# Designing an antibody against RNA polymerase subunit epsilon

The target is epsilon, a small subunit of the DNA-directed RNA polymerase of Bacillales bacteria. The site considered here spans strands, helices and connecting loops, with a mix of charged, polar and hydrophobic side chains.

Target sequence: MIYKVLYQELAKEVPVRERTQAMYVEAETERRVREKLANKGFNIEYIQVLNEDHLAYEQQSEDYQVENL

The binder is an antibody Fv, made of the variable domains of a heavy chain (HC) and a light chain (LC).

Starting design: VH: EVQLVESGPALVKPTQTLTLTCSFSGFSLSDRRYGVSWIRQPPGKALEWLALITQGKNKDYITYSSSLKTRLTISKDTSKSQVVLTMTNMDPVDTATYYCARVTRRRTLGIPGIDLWGRGTLVTVSS VL: QPVLTQPPSASGTPGQRVTISCSGSSSNMNSILVSWYQQVPGTAPKLLIYGLRMRASGVPDRFSGSKSATSASLAISGLQSEDEADYYCAAEDSDRPLKWVFGGGTKLTVL

Binder residues are marked HC or LC and numbered sequentially along each chain; unmarked residues belong to the target. Each step edits the best design so far, called the reference. All structures and effects on binding come from computation, not from experiment.

## Step 1: CDR-L3

With serine in place of LC Leu98, how does binding compare with the starting reference?

Prediction: The variant binds more weakly. Serine trades a hydrophobic side chain for a small polar one, but neither design can be placed reliably on the target, so contacts cannot explain the loss. The starting design stays.

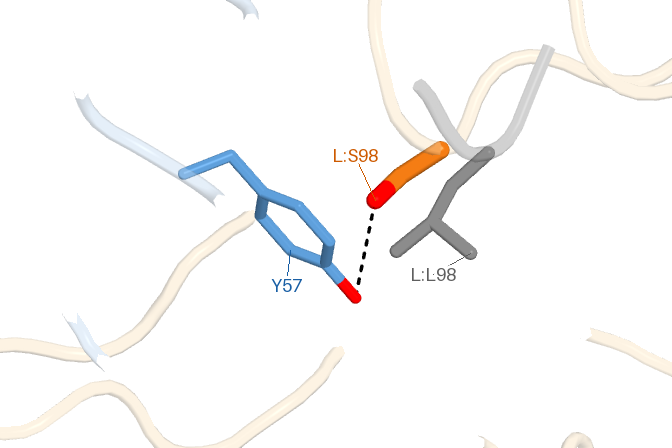
Serine in place of LC Leu98, with the old side chain gray, the new one orange and target Tyr57 blue. The close-ups each come from a single predicted structure, whose polar contacts are dashed; the text counts only contacts that most of the models share.

## Step 2: CDR-H2, H3 and L1

Do threonine in place of HC Gly56, leucine in place of HC Gly110, aspartate in place of HC Pro112 and tyrosine in place of LC Ser31 strengthen or weaken the complex?

Prediction: They strengthen it, and all four carry forward. A defined binding pose emerges. HC Thr56 rests against Tyr57 and Gln60, while HC Leu110 covers Ala22 and Tyr24 and hydrogen-bonds through its backbone to Lys4. LC Tyr31 touches and hydrogen-bonds to target Glu30, and HC Asp112 has no consistent partner. Giving two glycines side chains plausibly adds useful packing, though no single edit can be credited.

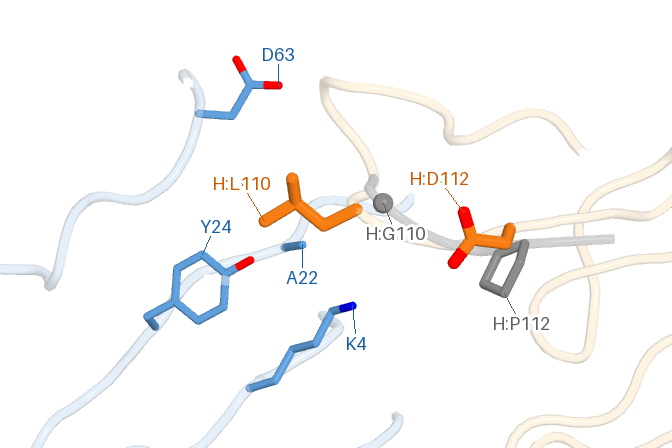
Leucine in place of HC Gly110 and aspartate in place of HC Pro112, with target Lys4, Ala22, Tyr24 and Asp63.

## Step 3: CDR-H3, L2 and L3

Do phenylalanine in place of HC Arg107, arginine in place of LC Leu52, proline in place of LC Ser94 and alanine in place of LC Pro97 make a better binder?

Prediction: No, a far worse one, and the reference stands. In the reference, HC Arg107 forms salt bridges with Glu62 and Asp63, LC Leu52 touches Glu45, the LC Ser94 backbone hydrogen-bonds to Gln48, and LC Pro97 lies against His54 and Tyr57. The variant has no reliable pose. Phenylalanine cannot form salt bridges, which is one possible cause among several.

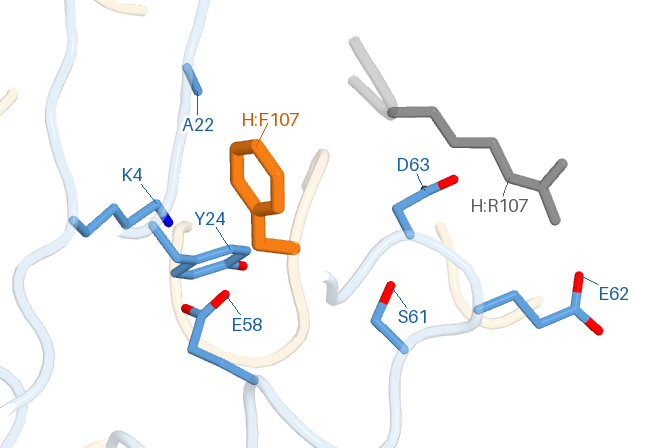
Phenylalanine in place of HC Arg107, overlaid on the reference pose with target Ser61, Glu62 and Asp63.

## Step 4: CDR-H1 and H3

How does binding change with aspartate in place of HC Arg32, glutamate in place of HC Arg105 and isoleucine in place of HC Leu110?

Prediction: It becomes much weaker, so the edits are dropped. HC Arg32 only grazes Gln60, but HC Arg105 lies against Tyr57 and pairs with Glu58, despite the positive Lys4 nearby. Glutamate there could repel Glu58, and isoleucine's different branching might fit Ala22 and Tyr24 poorly. The variant's placement is too uncertain to tell.

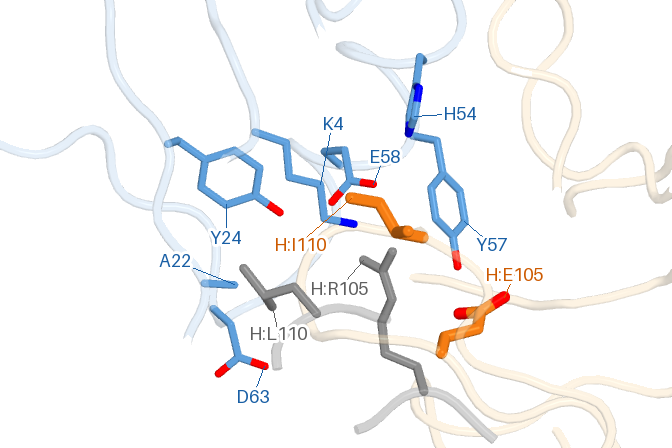
Isoleucine in place of HC Leu110 and glutamate in place of HC Arg105, overlaid on the reference pose with target Lys4, Tyr24, Tyr57 and Glu58.

## Step 5: CDR-H2, H3 and L1

Do glutamate in place of HC Tyr61, tyrosine in place of HC Arg107, lysine in place of LC Tyr31 and phenylalanine in place of LC Leu33 strengthen or weaken the complex?

Prediction: They weaken it greatly, and none is kept. No clear pose remains. HC Tyr61 has no stable contact to lose, but the other edits remove the charge facing Glu62 and Asp63, replace the tyrosine bonded to target Glu30, and enlarge a side chain fitted against Leu6 and Tyr46. Any of these could contribute.

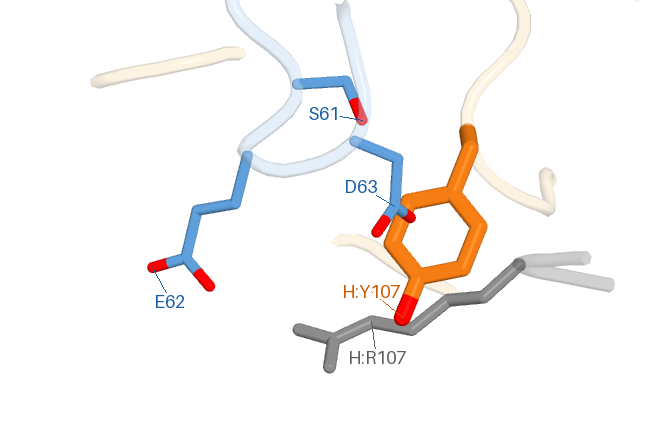
Tyrosine in place of HC Arg107, overlaid on the reference pose with target Ser61, Glu62 and Asp63.

## Step 6: CDR-H2, H3 and L2

Do aspartate in place of HC Asn58, asparagine in place of HC Tyr61, phenylalanine in place of HC Leu110 and tyrosine in place of LC Arg53 improve the binder?

Prediction: No, they make it much worse and are discarded. The variant cannot be positioned with confidence. Neither CDR-H2 residue steadily touches the target in the reference, so likelier causes are losing the LC Arg53 salt bridge with Glu45 or crowding Ala22 and Tyr24 with a phenyl ring.

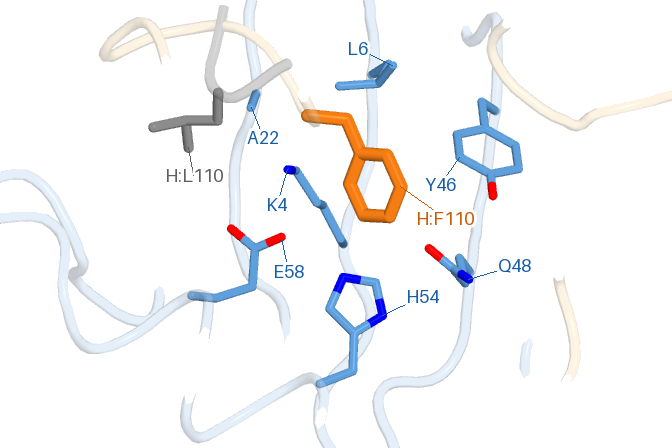
Phenylalanine in place of HC Leu110, with target residues including Lys4, Leu6 and Ala22.

## Step 7: CDR-L3

How does the variant with tyrosine in place of LC Pro97 bind compared with the reference?

Prediction: It binds more weakly, so proline stays. Tyrosine keeps the contacts with His54 and Tyr57 and adds a hydrogen bond to Lys4. Elsewhere, however, HC Arg107 loses its salt bridge with Glu62, and backbone hydrogen bonds from HC Lys57 to Gln60 and LC Ser94 to Gln48 disappear. Compact, rigid proline may support the wider fit, which a local gain cannot replace.

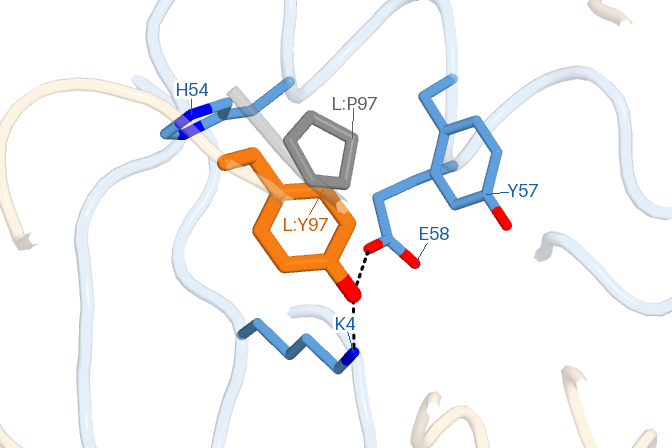
Tyrosine in place of LC Pro97, with target Lys4, His54, Tyr57 and Glu58.

## Step 8: CDR-H1, H3 and L3

Do tyrosine in place of HC Arg32, threonine in place of HC Leu110 and asparagine in place of LC Asp95 strengthen or weaken the complex?

Prediction: They weaken it sharply, leaving the reference unchanged. HC Arg32 scarcely reaches Gln60, and LC Asp95 bonds to Asn51 through its backbone, as asparagine could too. Suspicion therefore falls on threonine, which offers Ala22 and Tyr24 less hydrophobic surface, but the edits are combined and the new pose is unresolved.

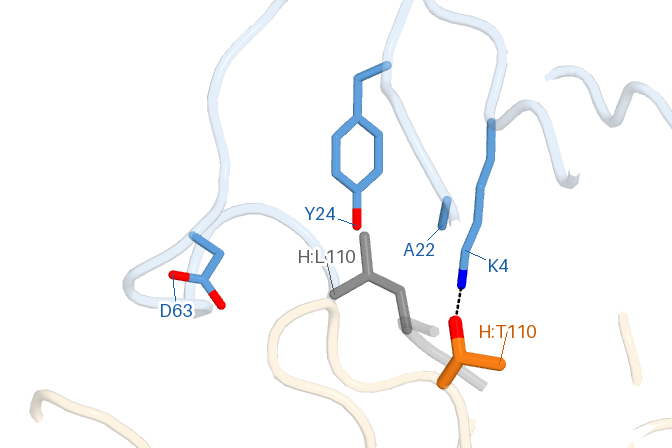
Threonine in place of HC Leu110, with target Lys4, Ala22, Tyr24 and Asp63.

## Step 9: CDR-H2 and H3

Do valine in place of HC Thr56, valine in place of HC Tyr61 and phenylalanine in place of HC Leu109 make a better binder?

Prediction: No, a far worse one, which is set aside. In the reference, HC Thr56 meets Tyr57 and Gln60, HC Tyr61 lacks a steady partner, and HC Leu109 brushes Leu6, Thr20 and Ala22. Losing threonine's hydroxyl or adding phenylalanine's bulk might hurt, but without a dependable pose the cause stays open.

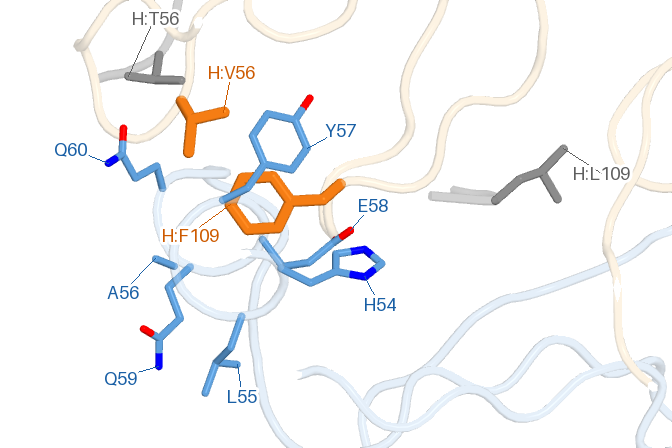
Phenylalanine in place of HC Leu109 and valine in place of HC Thr56, overlaid on the reference pose with target His54 through Gln60.

## Step 10: CDR-L3

With isoleucine in place of LC Leu98, how does binding compare with the reference?

Prediction: It is weaker, and leucine is retained. Leucine sits against Tyr57, whereas the variant's placement is uncertain. Since serine also loses here, leucine's shape may matter as well as its hydrophobicity.

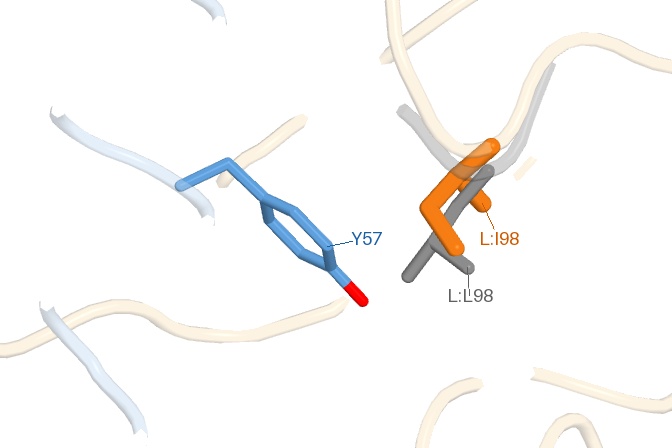
Isoleucine in place of LC Leu98, with target Tyr57.

## Step 11: CDR-L2

Does serine in place of LC Leu52 strengthen or weaken the complex?

Prediction: It weakens it and is not kept. Leucine leans on Glu45, and the variant lacks a well-defined pose. Serine may be too small to supply that packing.

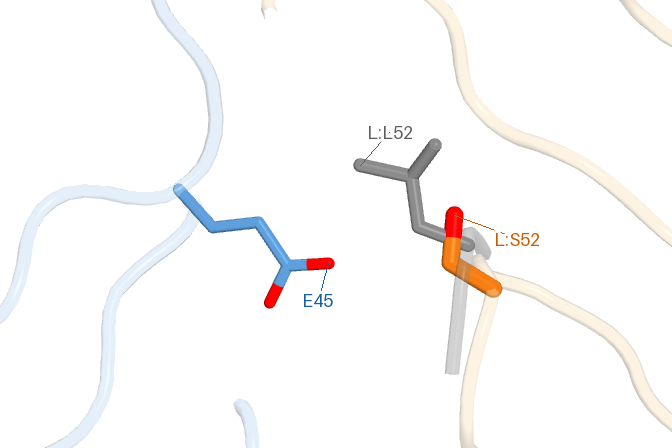
Serine in place of LC Leu52, with target Glu45.

## Step 12: CDR-H3 and L1

Do arginine in place of HC Thr108, valine in place of HC Gly113 and glutamate in place of LC Asn30 make a better binder?

Prediction: Yes, a far better one, which becomes the reference. HC Thr108 has no lasting contact, but HC Arg108 hydrogen-bonds to the Thr20 backbone, lies along Gln21 and pairs backbone to backbone with Ala22. HC Val113, like the glycine, has no steady partner. LC Glu30 gives up a faint touch on Tyr46.

Elsewhere, HC Arg105 gains a hydrogen bond to Tyr24, HC Leu110 reaches Met23 and LC Pro97 meets Asp53. HC Lys57 loses its bond to Gln60, HC Ile111 its packing with Leu6, and LC Lys67 its packing with Glu45. The new hold on Thr20 through Tyr24 plausibly outweighs these losses and the like charges now close together, HC Arg108 near Arg19 and LC Glu30 near target Glu30. No edit is tested alone, however.

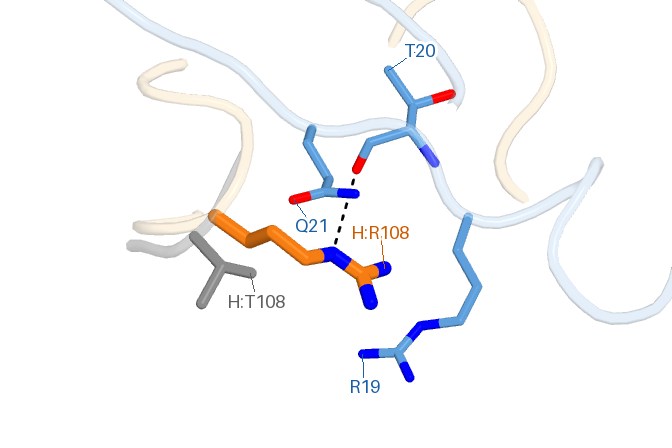
Arginine in place of HC Thr108, with target Arg19, Thr20 and Gln21.

## Step 13: CDR-L2

How does the variant with phenylalanine in place of LC Leu52 bind?

Prediction: It binds about as the reference does, so leucine stays. The ring presses on Glu45, which leucine now only skims, and LC Tyr31 gains contact with Ile47. Meanwhile HC Arg108 loses its packing with Gln21, and LC Arg53 with Glu45. Gains and losses may cancel.

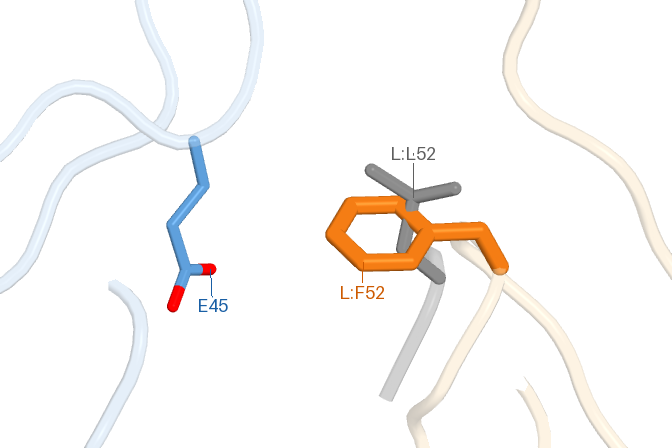
Phenylalanine in place of LC Leu52, with target Glu45.

## Step 14: CDR-H3

Does lysine in place of HC Arg107 strengthen or weaken the complex?

Prediction: It does neither appreciably, and arginine remains. Both form a salt bridge with Asp63, and lysine also rests against it. Positive charge appears to matter more here than which side chain supplies it.

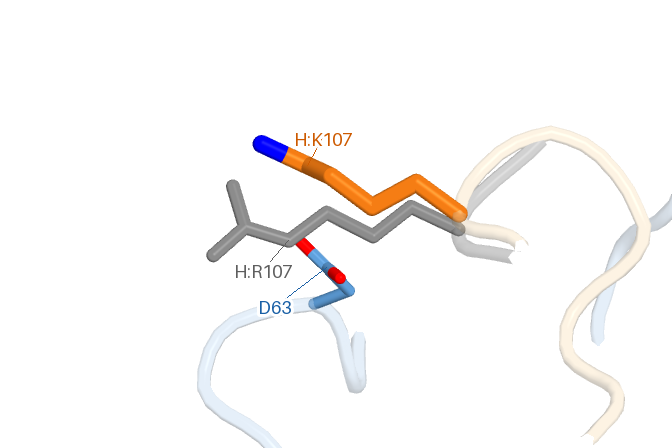
Lysine in place of HC Arg107, with target Asp63.

## Step 15: CDR-H1, H3 and L2

Do asparagine in place of HC Arg32, histidine in place of HC Arg107 and lysine in place of LC Leu52 improve the binder?

Prediction: No, they make it worse and are dropped. HC Arg32 forms a salt bridge with Glu62 in this reference, while asparagine hardly reaches it. Histidine touches and hydrogen-bonds to Asp63 but loses the salt bridge. LC Lys52 gains a salt bridge with Glu45 and a hydrogen bond to its backbone, apparently too little to compensate.

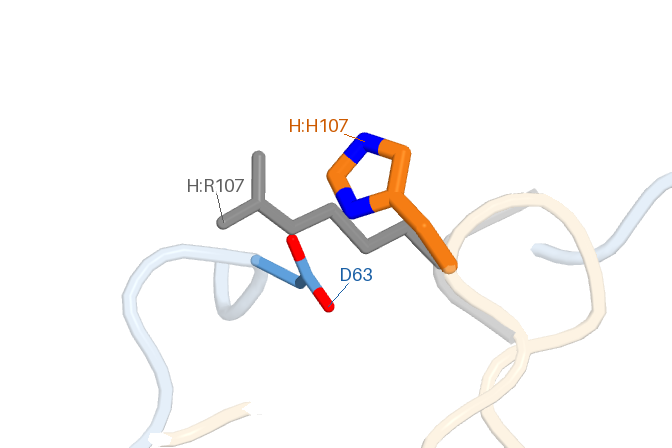
Histidine in place of HC Arg107, with target Asp63.

## Step 16: CDR-H2

With glutamate in place of HC Tyr61, how does binding compare with the reference?

Prediction: It is about the same, and tyrosine stays. HC Tyr61 now contacts Tyr57, and glutamate does too, so the ring seems dispensable. This hints that the other edits drive the loss in step 5, although the reference there differs.

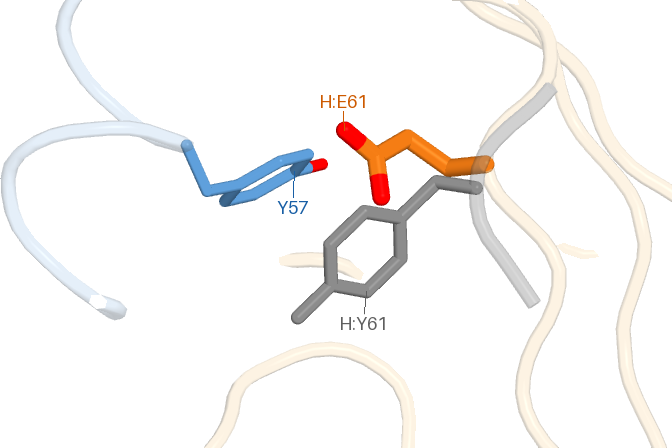
Glutamate in place of HC Tyr61, with target Tyr57.

## Step 17: CDR-H1, L1, L2 and L3

Do tyrosine in place of HC Arg32, phenylalanine in place of LC Tyr31, leucine in place of LC Arg53 and asparagine in place of LC Arg96 strengthen or weaken the complex?

Prediction: They weaken it, and the reference holds. HC Tyr32 still touches Glu62, and LC Leu53 meets Glu45 and Arg17, but neither keeps its arginine's salt bridge. LC Phe31 loses the hydrogen bond to target Glu30, while its backbone bonds to Tyr46. LC position 96 has no stable contact either way. Removing positive charge from an acidic interface is a plausible cause.

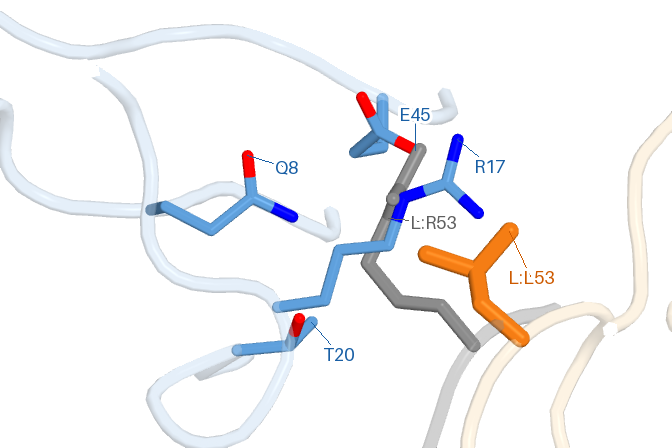
Leucine in place of LC Arg53, with target Gln8, Arg17, Thr20 and Glu45.

## Step 18: CDR-L1

Does proline in place of LC Ile32 make a better binder?

Prediction: Yes, it does, and it is kept. Both residues only graze Tyr46, and LC Tyr31 loses its hydrogen bond to target Glu30, so these contacts do not explain the gain. Proline may stiffen the loop in a favorable shape.

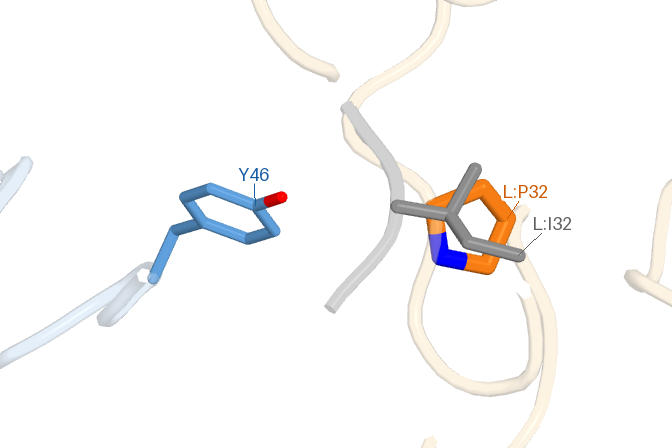
Proline in place of LC Ile32, with target Tyr46.

## What this target wants

The best design comes from step 18 and is predicted to bind far better than the start, with a confidently modelled interface. It carries HC Thr56, HC Arg108, HC Leu110, HC Asp112, HC Val113, LC Glu30, LC Tyr31 and LC Pro32.

Final design: VH: EVQLVESGPALVKPTQTLTLTCSFSGFSLSDRRYGVSWIRQPPGKALEWLALITQTKNKDYITYSSSLKTRLTISKDTSKSQVVLTMTNMDPVDTATYYCARVTRRRRLLIDVIDLWGRGTLVTVSS VL: QPVLTQPPSASGTPGQRVTISCSGSSSNMEYPLVSWYQQVPGTAPKLLIYGLRMRASGVPDRFSGSKSATSASLAISGLQSEDEADYYCAAEDSDRPLKWVFGGGTKLTVL

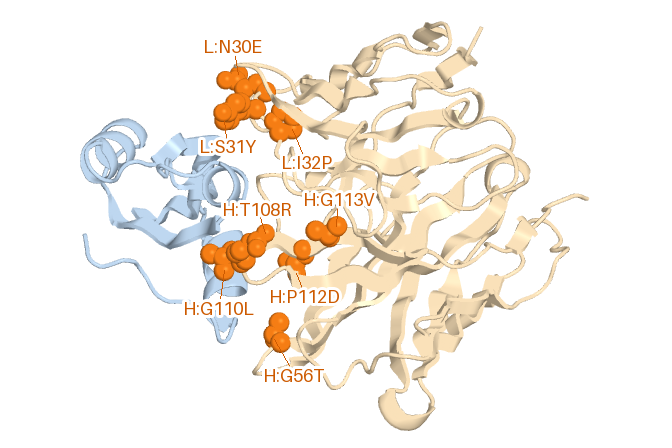
The final complex, with the target pale blue, the binder pale orange and side chains that differ from the start as orange spheres.

The predictions favor positive side chains facing the target's acids: HC Arg32 at Glu62, HC Arg105 at Glu58, arginine or lysine at HC position 107 beside Asp63, and LC Arg53 at Glu45. LC Arg96 also pairs with Asp53 in the final model.

They also favor CDR-H3 lying along Thr20 through Tyr24, with HC Arg108 supplying hydrogen bonds and HC Leu110 hydrophobic packing. Tyr57 is surrounded by HC Thr56, HC Asp112, LC Pro97 and LC Leu98, and single edits support proline and leucine at those LC positions. In CDR-L1, LC Tyr31 and LC Leu33 cover Tyr46, with proline preferred between them.

HC position 61 tolerates glutamate, and LC position 52 accepts phenylalanine but fares worse with serine. The predictions argue against reshaping LC Pro97 or LC Leu98 and, on the less direct evidence of combined edits, against replacing HC Leu110 or removing the positive charges that form salt bridges.